# A nanobody against a bacterial RidA family protein

Our target is a bacterial RidA family protein: MFKPISTNQAPAAIGPYSQAVDLGNMLFISGQIPLDPNTMEFVSEDIEAQTHQVMKNVGAILKEAGLDYQHLAKASIFLDSMDDFSKVNDIYASYLSEPYPARAAVEVSRLPKGAKVEIEAIAVKN

Our starting nanobody, numbered sequentially along its chain: QVQLVESGGGLVQPGRSLRLSCAASGYTISKNAMAWYRQAPGKQRELVASIYNSGRTYYADSVKGRFTISRDNGKNTVYLQMNSLKPEDTAVYYCNVISKDYWGQGTQVTVSS

Modelled complex:
Amino acid sequence: MFKPISTNQAPAAIGPYSQAVDLGNMLFISGQIPLDPNTMEFVSEDIEAQTHQVMKNVGAILKEAGLDYQHLAKASIFLDSMDDFSKVNDIYASYLSEPYPARAAVEVSRLPKGAKVEIEAIAVKN
Amino acid sequence: QVQLVESGGGLVQPGRSLRLSCAASGYTISKNAMAWYRQAPGKQRELVASIYNSGRTYYADSVKGRFTISRDNGKNTVYLQMNSLKPEDTAVYYCNVISKDYWGQGTQVTVSS
């Protein structure tokens, strides 16, 4: 049985999902888009600003579960354009330290609300 | 023990320049992303500029074309060159290691006639 995680420091779940679910040793984190948790609007049209906000949203969810970025084991990065990858990668890496999580990065046709980046993640407790 | 010490702030007239320095001790800056943040009175702290391990830089829209972040790995120091300063740049400026919660006490920049 899983336990839902919820914090007002990340965008509220406005549909049939939890911000994250805790499975005991693992935490599954829903895909984060660059919404400001207070306004529920995108922080900017700029990919760098969007990526920073996505990482902050992931961090807030980790913190609510008693974890931090060092507990990330897997990240899936979804991009509206692969042309943004180098910029997204630099910012993503700036929140992490070695060893890095497993990762996929792919281009998709569209993201929710027209976001340029979305990141879903899995954390492992130790 | 990690210390980040910001310096180079002051009172300047609009249109002038300042160069901020952030000297790090107990931490090697060459292998990590570094950033400058600022906080004006009554406002939230905002990201101003970042420099990543790749050498790529990021700038907030409000400072693009006017500010330049750089680092000197030999001196373990990060710089923020601030040109064409405006009154809205008035704030306390902090340097930060993005992946860590390491902050200094900040340096005040005041841009006024």
């Amino acid at each position: 049985m899983f336990k839902p995680i919820s914090t007002n420091q990340a965008p509220a779940a406005i549909g049939p999902y939890s911000q994250a679910v805790d499975l005991g040793n693992m935490l599954f984190i829903s895909g984060q888009i660059p919404l400001d948790p207070n306004t529920m609007e995108f922080v900017s049209e700029d990919i760098e600003a969007q990526t920073h906000q996505v990482m902050k949203n992931v961090g807030a969810i980790l913190k609510e579960a008693g974890l931090d970025y060092q507990h990330l084991a897997k990240a899936s990065i979804f991009l509206d354009s692969m042309d943004d990858f180098s910029k997204v990668n630099d910012i993503y890496a700036s929140y992490l330290s070695e060893p890095y999580p497993a990762r996929a990065a792919v281009e998709v046709s569209r993201l929710p609300k027209g976001a340029k980046v979305e990141i879903e993640a899995i954390a492992v407790k130790n | 023990q990690v210390q980040l010490v910001e310096s180079g702030g002051g009172l300047v007239q609009p249109g002038r320049s300042l160069r901020l320095s952030c000297a790090a001790s107990g931490y090697t800056i060459s292998k990590n992303a570094m950033a400058w943040y600022r906080q004006a009175p009554g406002k939230q702290r905002e990201l101003v500029a970042s420099i990543y391990n790749s050498g790529r830089t990021y700038y907030a829209d409000s400072v693009k074309g006017r500010f330049t972040i750089s680092r000197d790995n030999g001196k373990n120091t990060v710089y923020l060159q601030m040109n064409s300063l405006k009154p809205e740049d008035t704030a306390v400026y902090y340097c930060n290691v993005i992946s860590k919660d390491y902050w200094g006490q900040g340096t005040q920049v005041t841009v006024s006639s």

Every structure and every effect on binding here comes from a prediction model, and none from a laboratory experiment.

## CDR3 and binder position 52

We begin with K100H, in the binder's CDR3. The lysine only grazes S97 of the target. The mutation is predicted to be neutral, so the starting design remains our best so far, the incumbent. Histidine grazes S97 just as lightly, and elsewhere binder R56 loses its packing against target D90. With so little contact, position 100 probably has little say in binding.

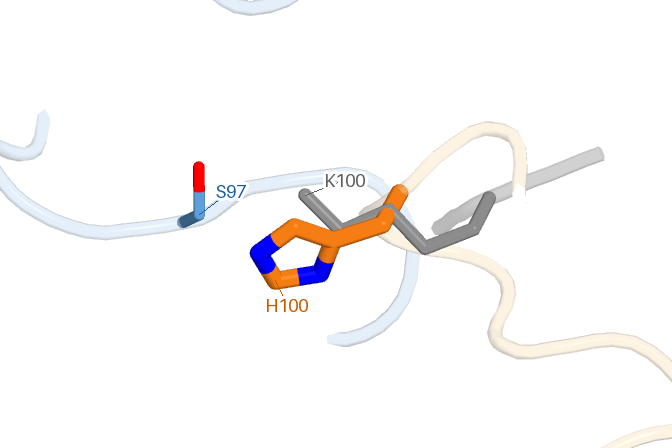
K100H beside target S97, with the old side chain in gray, the new one in orange and the target in blue. Only one of the repeated predictions is pictured each time, with dashes for its possible hydrogen bonds; the text follows the consensus of the predictions, so the two can differ.

Now move along the same loop to I98Y. The isoleucine rests against the target's helical residues S94 and Y95. Predicted affinity falls. The model cannot place this candidate with confidence, so we have no new contacts to inspect, but an aromatic ring may be too bulky here.

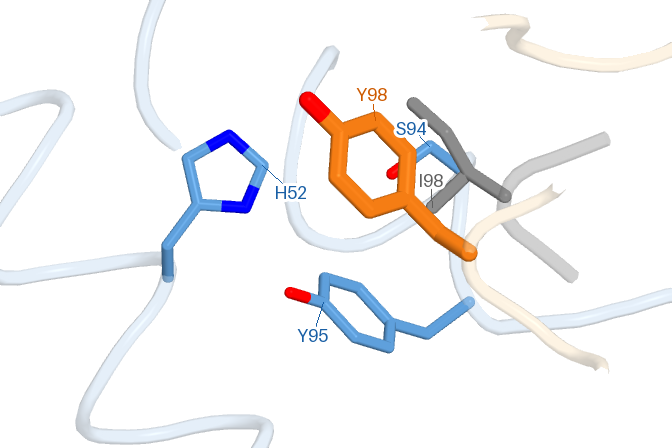
I98Y, with target H52, S94 and Y95.

Over in CDR2, we try Y52R. This tyrosine hydrogen-bonds to the target's H52, which happens to share its number, and lies against target D90, I91 and S94. By the model, the candidate is less likely to bind, and its placement is uncertain. You might expect arginine to welcome the nearby aspartate, but a flexible, positive side chain may be a poor partner for the histidine.

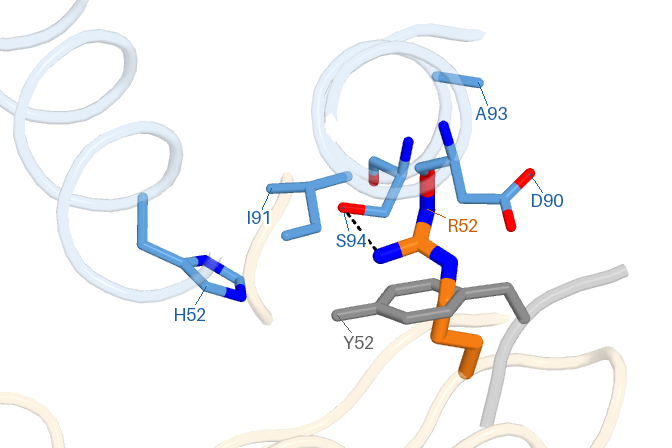
Y52R, with target H52, D90, I91, A93 and S94.

Back in CDR3, I98V trims the isoleucine that touches target S94 and Y95. The change is computed to be unfavorable. Again no reliable pose emerges. Valine may give up some packing, and since both a larger and a smaller residue fare worse, the position seems sensitive to exact shape.

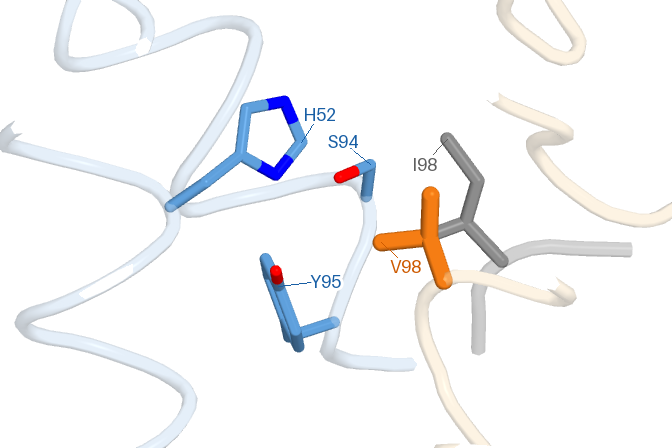
I98V, with target H52, S94 and Y95.

## CDR2 and the helix bearing target D90

Consider R56N. The binder's arginine lies along target S86, K87 and D90, and forms a salt bridge with that aspartate. Predicted affinity rises, and this candidate becomes the incumbent.

The asparagine hydrogen-bonds to D90, and the whole nanobody shifts. Binder S50 and Y52 gain hydrogen bonds to target E48, while binder L47 moves from target H52 to E48. Binder A33 and I98 come away from target S94. My reading is that a short, neutral side chain still satisfies D90, avoids a positive charge beside K87, and lets the binder settle differently. So a salt bridge can be worth trading away.

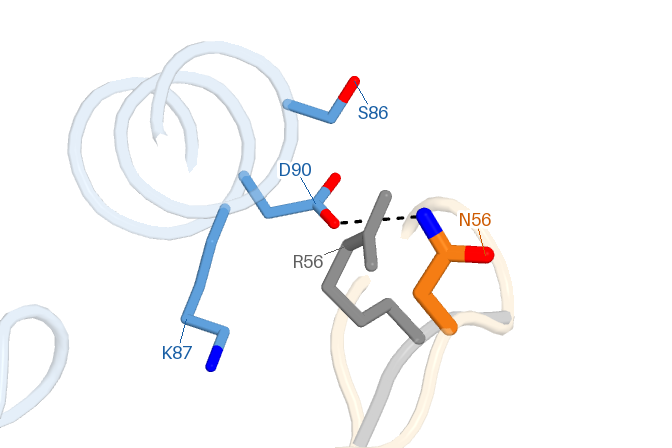
R56N, with target S86, K87 and D90.

On this new background we test Y52T. The tyrosine now hydrogen-bonds to target E48 and H52, and its packing extends across those residues and D90, I91 and S94. The mutation is predicted to be strongly deleterious. The model offers no trustworthy arrangement, but threonine is probably too short to span that surface.

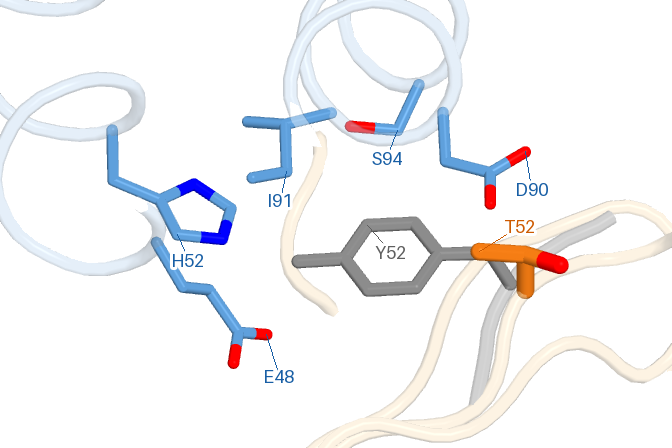
Y52T laid onto the earlier design's pose, with target E48, H52, D90, I91 and S94.

What about CDR2's other tyrosine, with Y58N? Since the shift, this ring sits against target K87 and D90 and hydrogen-bonds to D90. The model rates the candidate less likely to bind. Asparagine touches target E48 and K87 but loses its hold on D90, which suggests that the tyrosine's reach matters.

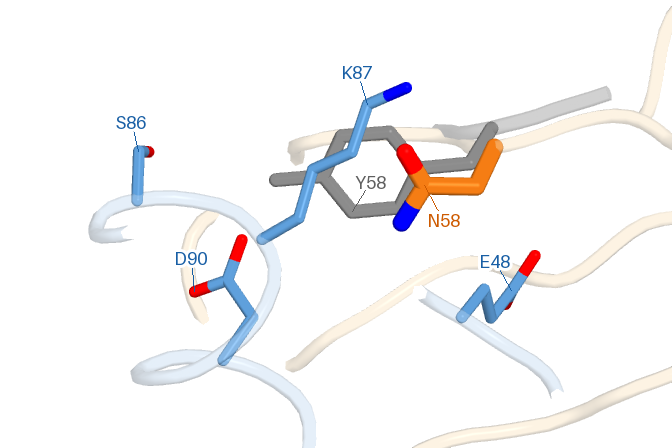
Y58N, with target E48, S86, K87 and D90.

## CDR3 near target H52 and Y95

We return to binder position 98 with I98P. In the incumbent, the isoleucine leans on target H52. This mutation is predicted to be beneficial, and we carry it forward along with N56.

Proline keeps the H52 contact and adds a hydrogen bond from its backbone to target Y95. Its ring restricts the backbone, so it may hold the loop in a shape that suits this surface, something neither valine nor tyrosine would enforce. Bear in mind, though, that those were tested before the pose shifted.

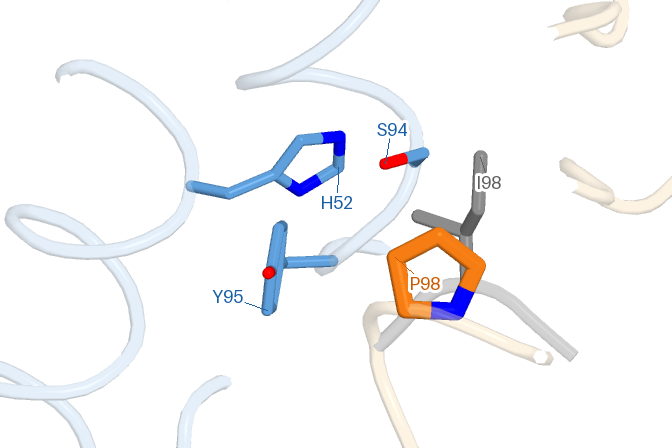
I98P, with target H52, S94 and Y95.

## In and around CDR2, facing target E48, H52 and D90

With proline in place, Y52T comes up again. The tyrosine still hydrogen-bonds to target E48 and H52 and also covers D90, I91 and S94. Predicted affinity falls sharply.

This time we have a pose to examine, and it has moved. Threonine hydrogen-bonds to D90 and touches I91, but no longer reaches E48, H52 or S94. In the framework, binder Y37 meets target K56, and binder L47 meets target A49 and H52. Meanwhile, hydrogen bonds break between binder S50 and target E48, and between binder S99 and the backbone of target S94. The short side chain again looks like the likely problem.

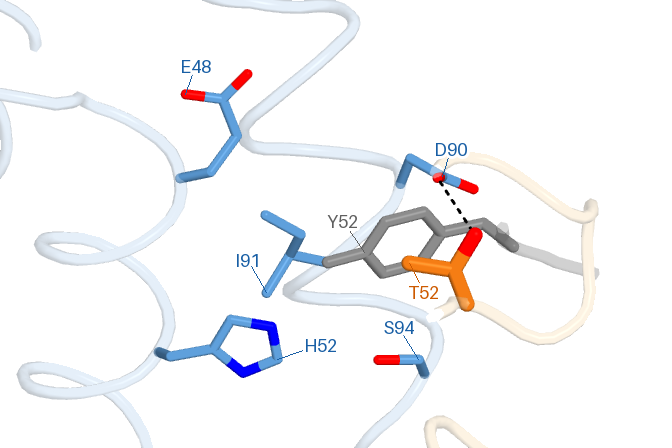
Y52T, with target E48, H52, D90, I91 and S94.

Next is Y58L, replacing the ring that rests on target K87 and hydrogen-bonds to D90. It is computed to be highly unfavorable. There is no dependable structure to read, but leucine cannot make that hydrogen bond, and plain hydrophobic bulk seems a poor substitute.

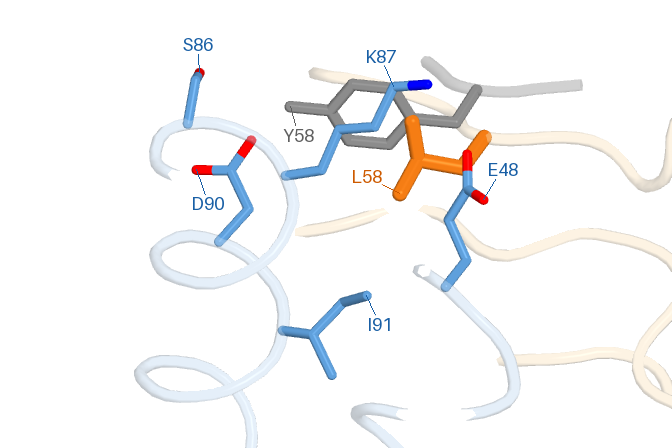
Y58L, with target E48, S86, K87, D90 and I91.

Y58R puts a long hydrogen-bond donor in place of the same tyrosine, against target K87 and D90. This candidate is much less likely to bind, by the model, which settles on no convincing pose. Arginine could in principle pair with D90, but it would also bring a positive charge near K87 and give up the rigid ring.

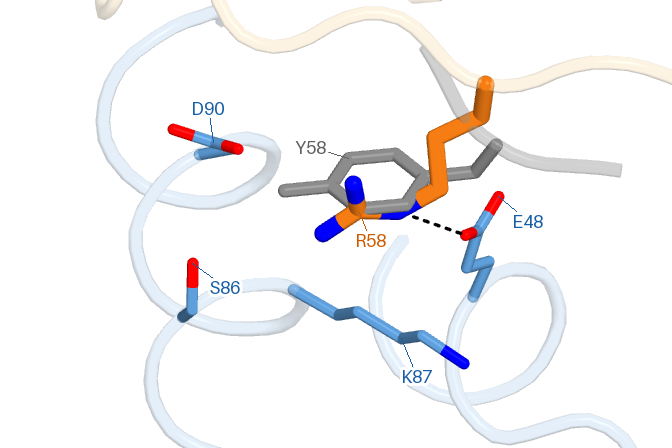
Y58R, with target E48, S86, K87 and D90.

Now take S50R, where the binder's serine hydrogen-bonds to target E48. Predicted affinity drops a long way. The geometry is left unresolved, so I can only suggest that arginine is too large for the space, however attractive the glutamate's charge.

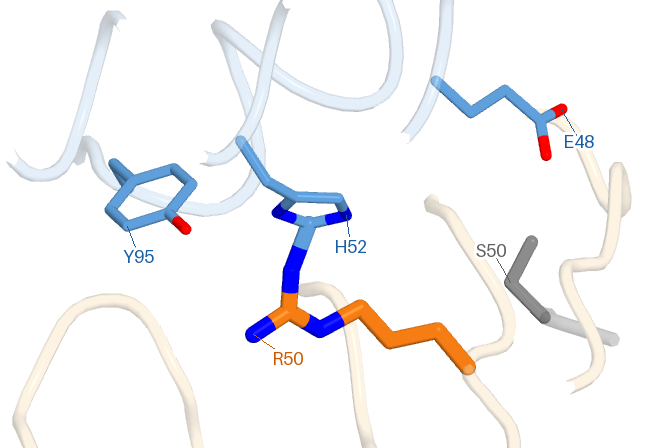
S50R, with target E48, H52 and Y95.

S54K changes another binder serine, this one hydrogen-bonded to target D90. The prediction is that it is strongly deleterious. Lysine does form a salt bridge with D90, but the nanobody moves. Binder L47 trades target E48 for A49 and H52, and binder Y58 gains a hydrogen bond to target D46, while binder S50 and Y52 lose theirs to E48. Making room for the long side chain may cost more than the ion pair returns.

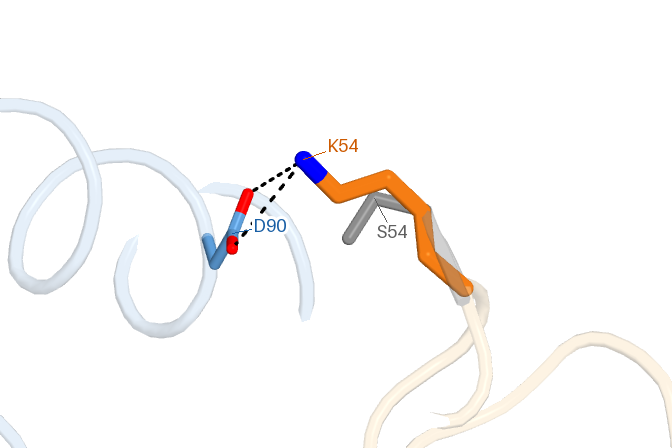
S54K, with target D90.

S54D offers the opposite charge in place of that serine's hydrogen bond to target D90. It is computed to be very unfavorable. No pose can be trusted, though repulsion between the aspartates is a plausible cause. Taken with the lysine, this points to a preference for something small and neutral.

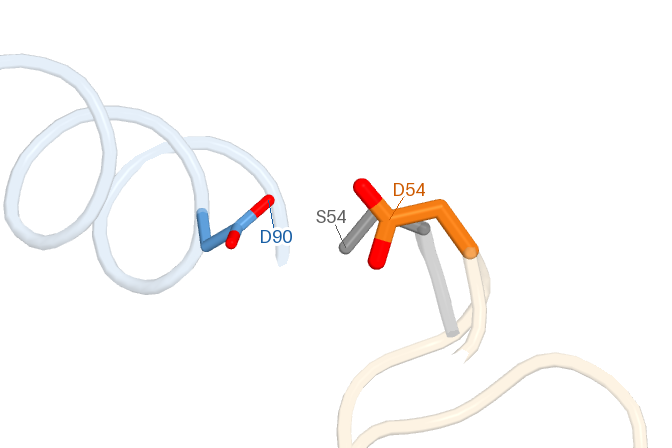
S54D laid onto the earlier design's pose, with target D90.

Then we have Y58D, again removing the tyrosine that contacts target K87 and D90. The model finds this candidate far less likely to bind and cannot position it reliably. Aspartate might attract K87, but it would probably repel D90 and E48. Like every replacement tried here, it lacks an aromatic ring tipped with a hydroxyl.

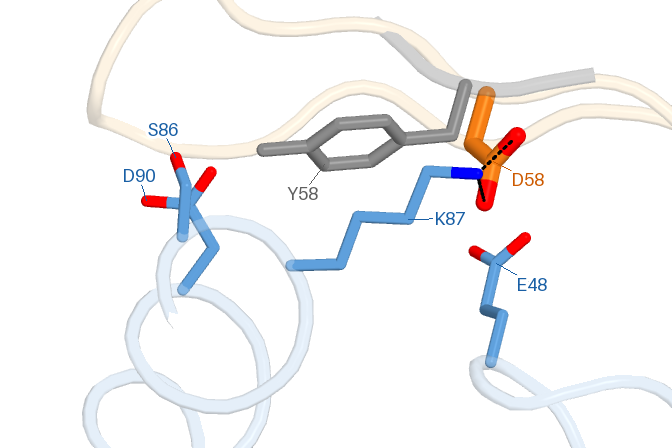
Y58D, with target E48, S86, K87 and D90.

Now consider Y52E. Recall that the tyrosine hydrogen-bonds to target E48 and H52 and spreads over D90, I91 and S94. Predicted affinity rises sharply, and we have a new incumbent.

Glutamate hydrogen-bonds to target H52 and S94 while staying against D90 and I91. Binder Y37 gains contact with target K56, and binder L47 leaves E48 for A49 and H52. The hydrogen bonds from binder S50 to target E48 and from binder S99 to the backbone of target S94 disappear.

Notice that threonine produced nearly the same surrounding changes, so they alone cannot explain the gain. The likelier cause is the glutamate itself. It has the reach that threonine lacks and, unlike arginine, can accept hydrogen bonds from the histidine and serine. That apparently outweighs placing an acid near D90.

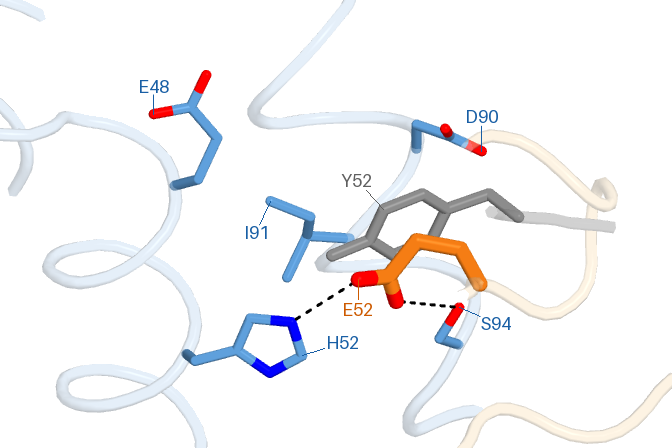
Y52E, with target E48, H52, D90, I91 and S94.

## The interface as a whole

The best design carries R56N, I98P and Y52E. The model rates it far more likely to bind than the start and is confident in its interface.

Here is its sequence: QVQLVESGGGLVQPGRSLRLSCAASGYTISKNAMAWYRQAPGKQRELVASIENSGNTYYADSVKGRFTISRDNGKNTVYLQMNSLKPEDTAVYYCNVPSKDYWGQGTQVTVSS

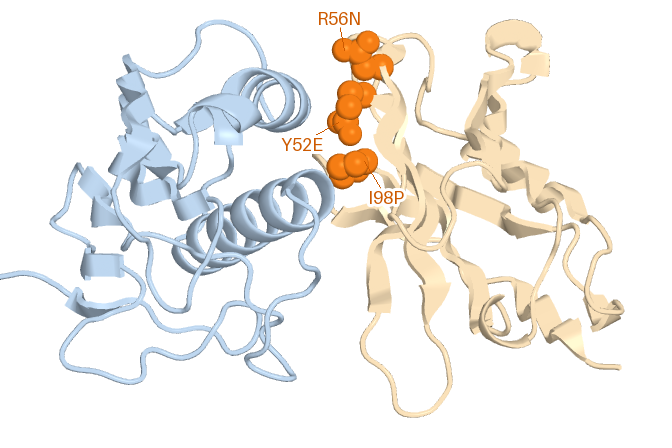
The final complex, with the target in pale blue, the binder in pale orange and the side chains that differ from the start as orange spheres.

So what does this target want? The predictions favor a CDR2 that surrounds target D90 with neutral hydrogen-bonding groups: a small serine at binder position 54, asparagine at 56, and tyrosine at 58, whose ring also lies against target E48, K87 and I91. At binder position 52 they favor glutamate, long enough to link target H52 and S94. In CDR3 they favor proline at 98, against target H52 and Y95, with binder S99 also touching Y95.

Further modelled support, never tested directly by mutation, comes from binder Y37 and N96 at target K56, binder L47 at target A49 and H52, and binder Q44 at target T39 and F42. Binder position 100 appears to matter little.

The predictions argue against threonine or arginine at binder position 52, either charge at 54, replacing the tyrosine at 58, and tyrosine or valine at 98. Above all, they discourage adding a long positive side chain simply because the target displays an acid. At binder positions 50, 52, 54 and 58, doing so lowers predicted affinity, and at 56, taking one away raises it.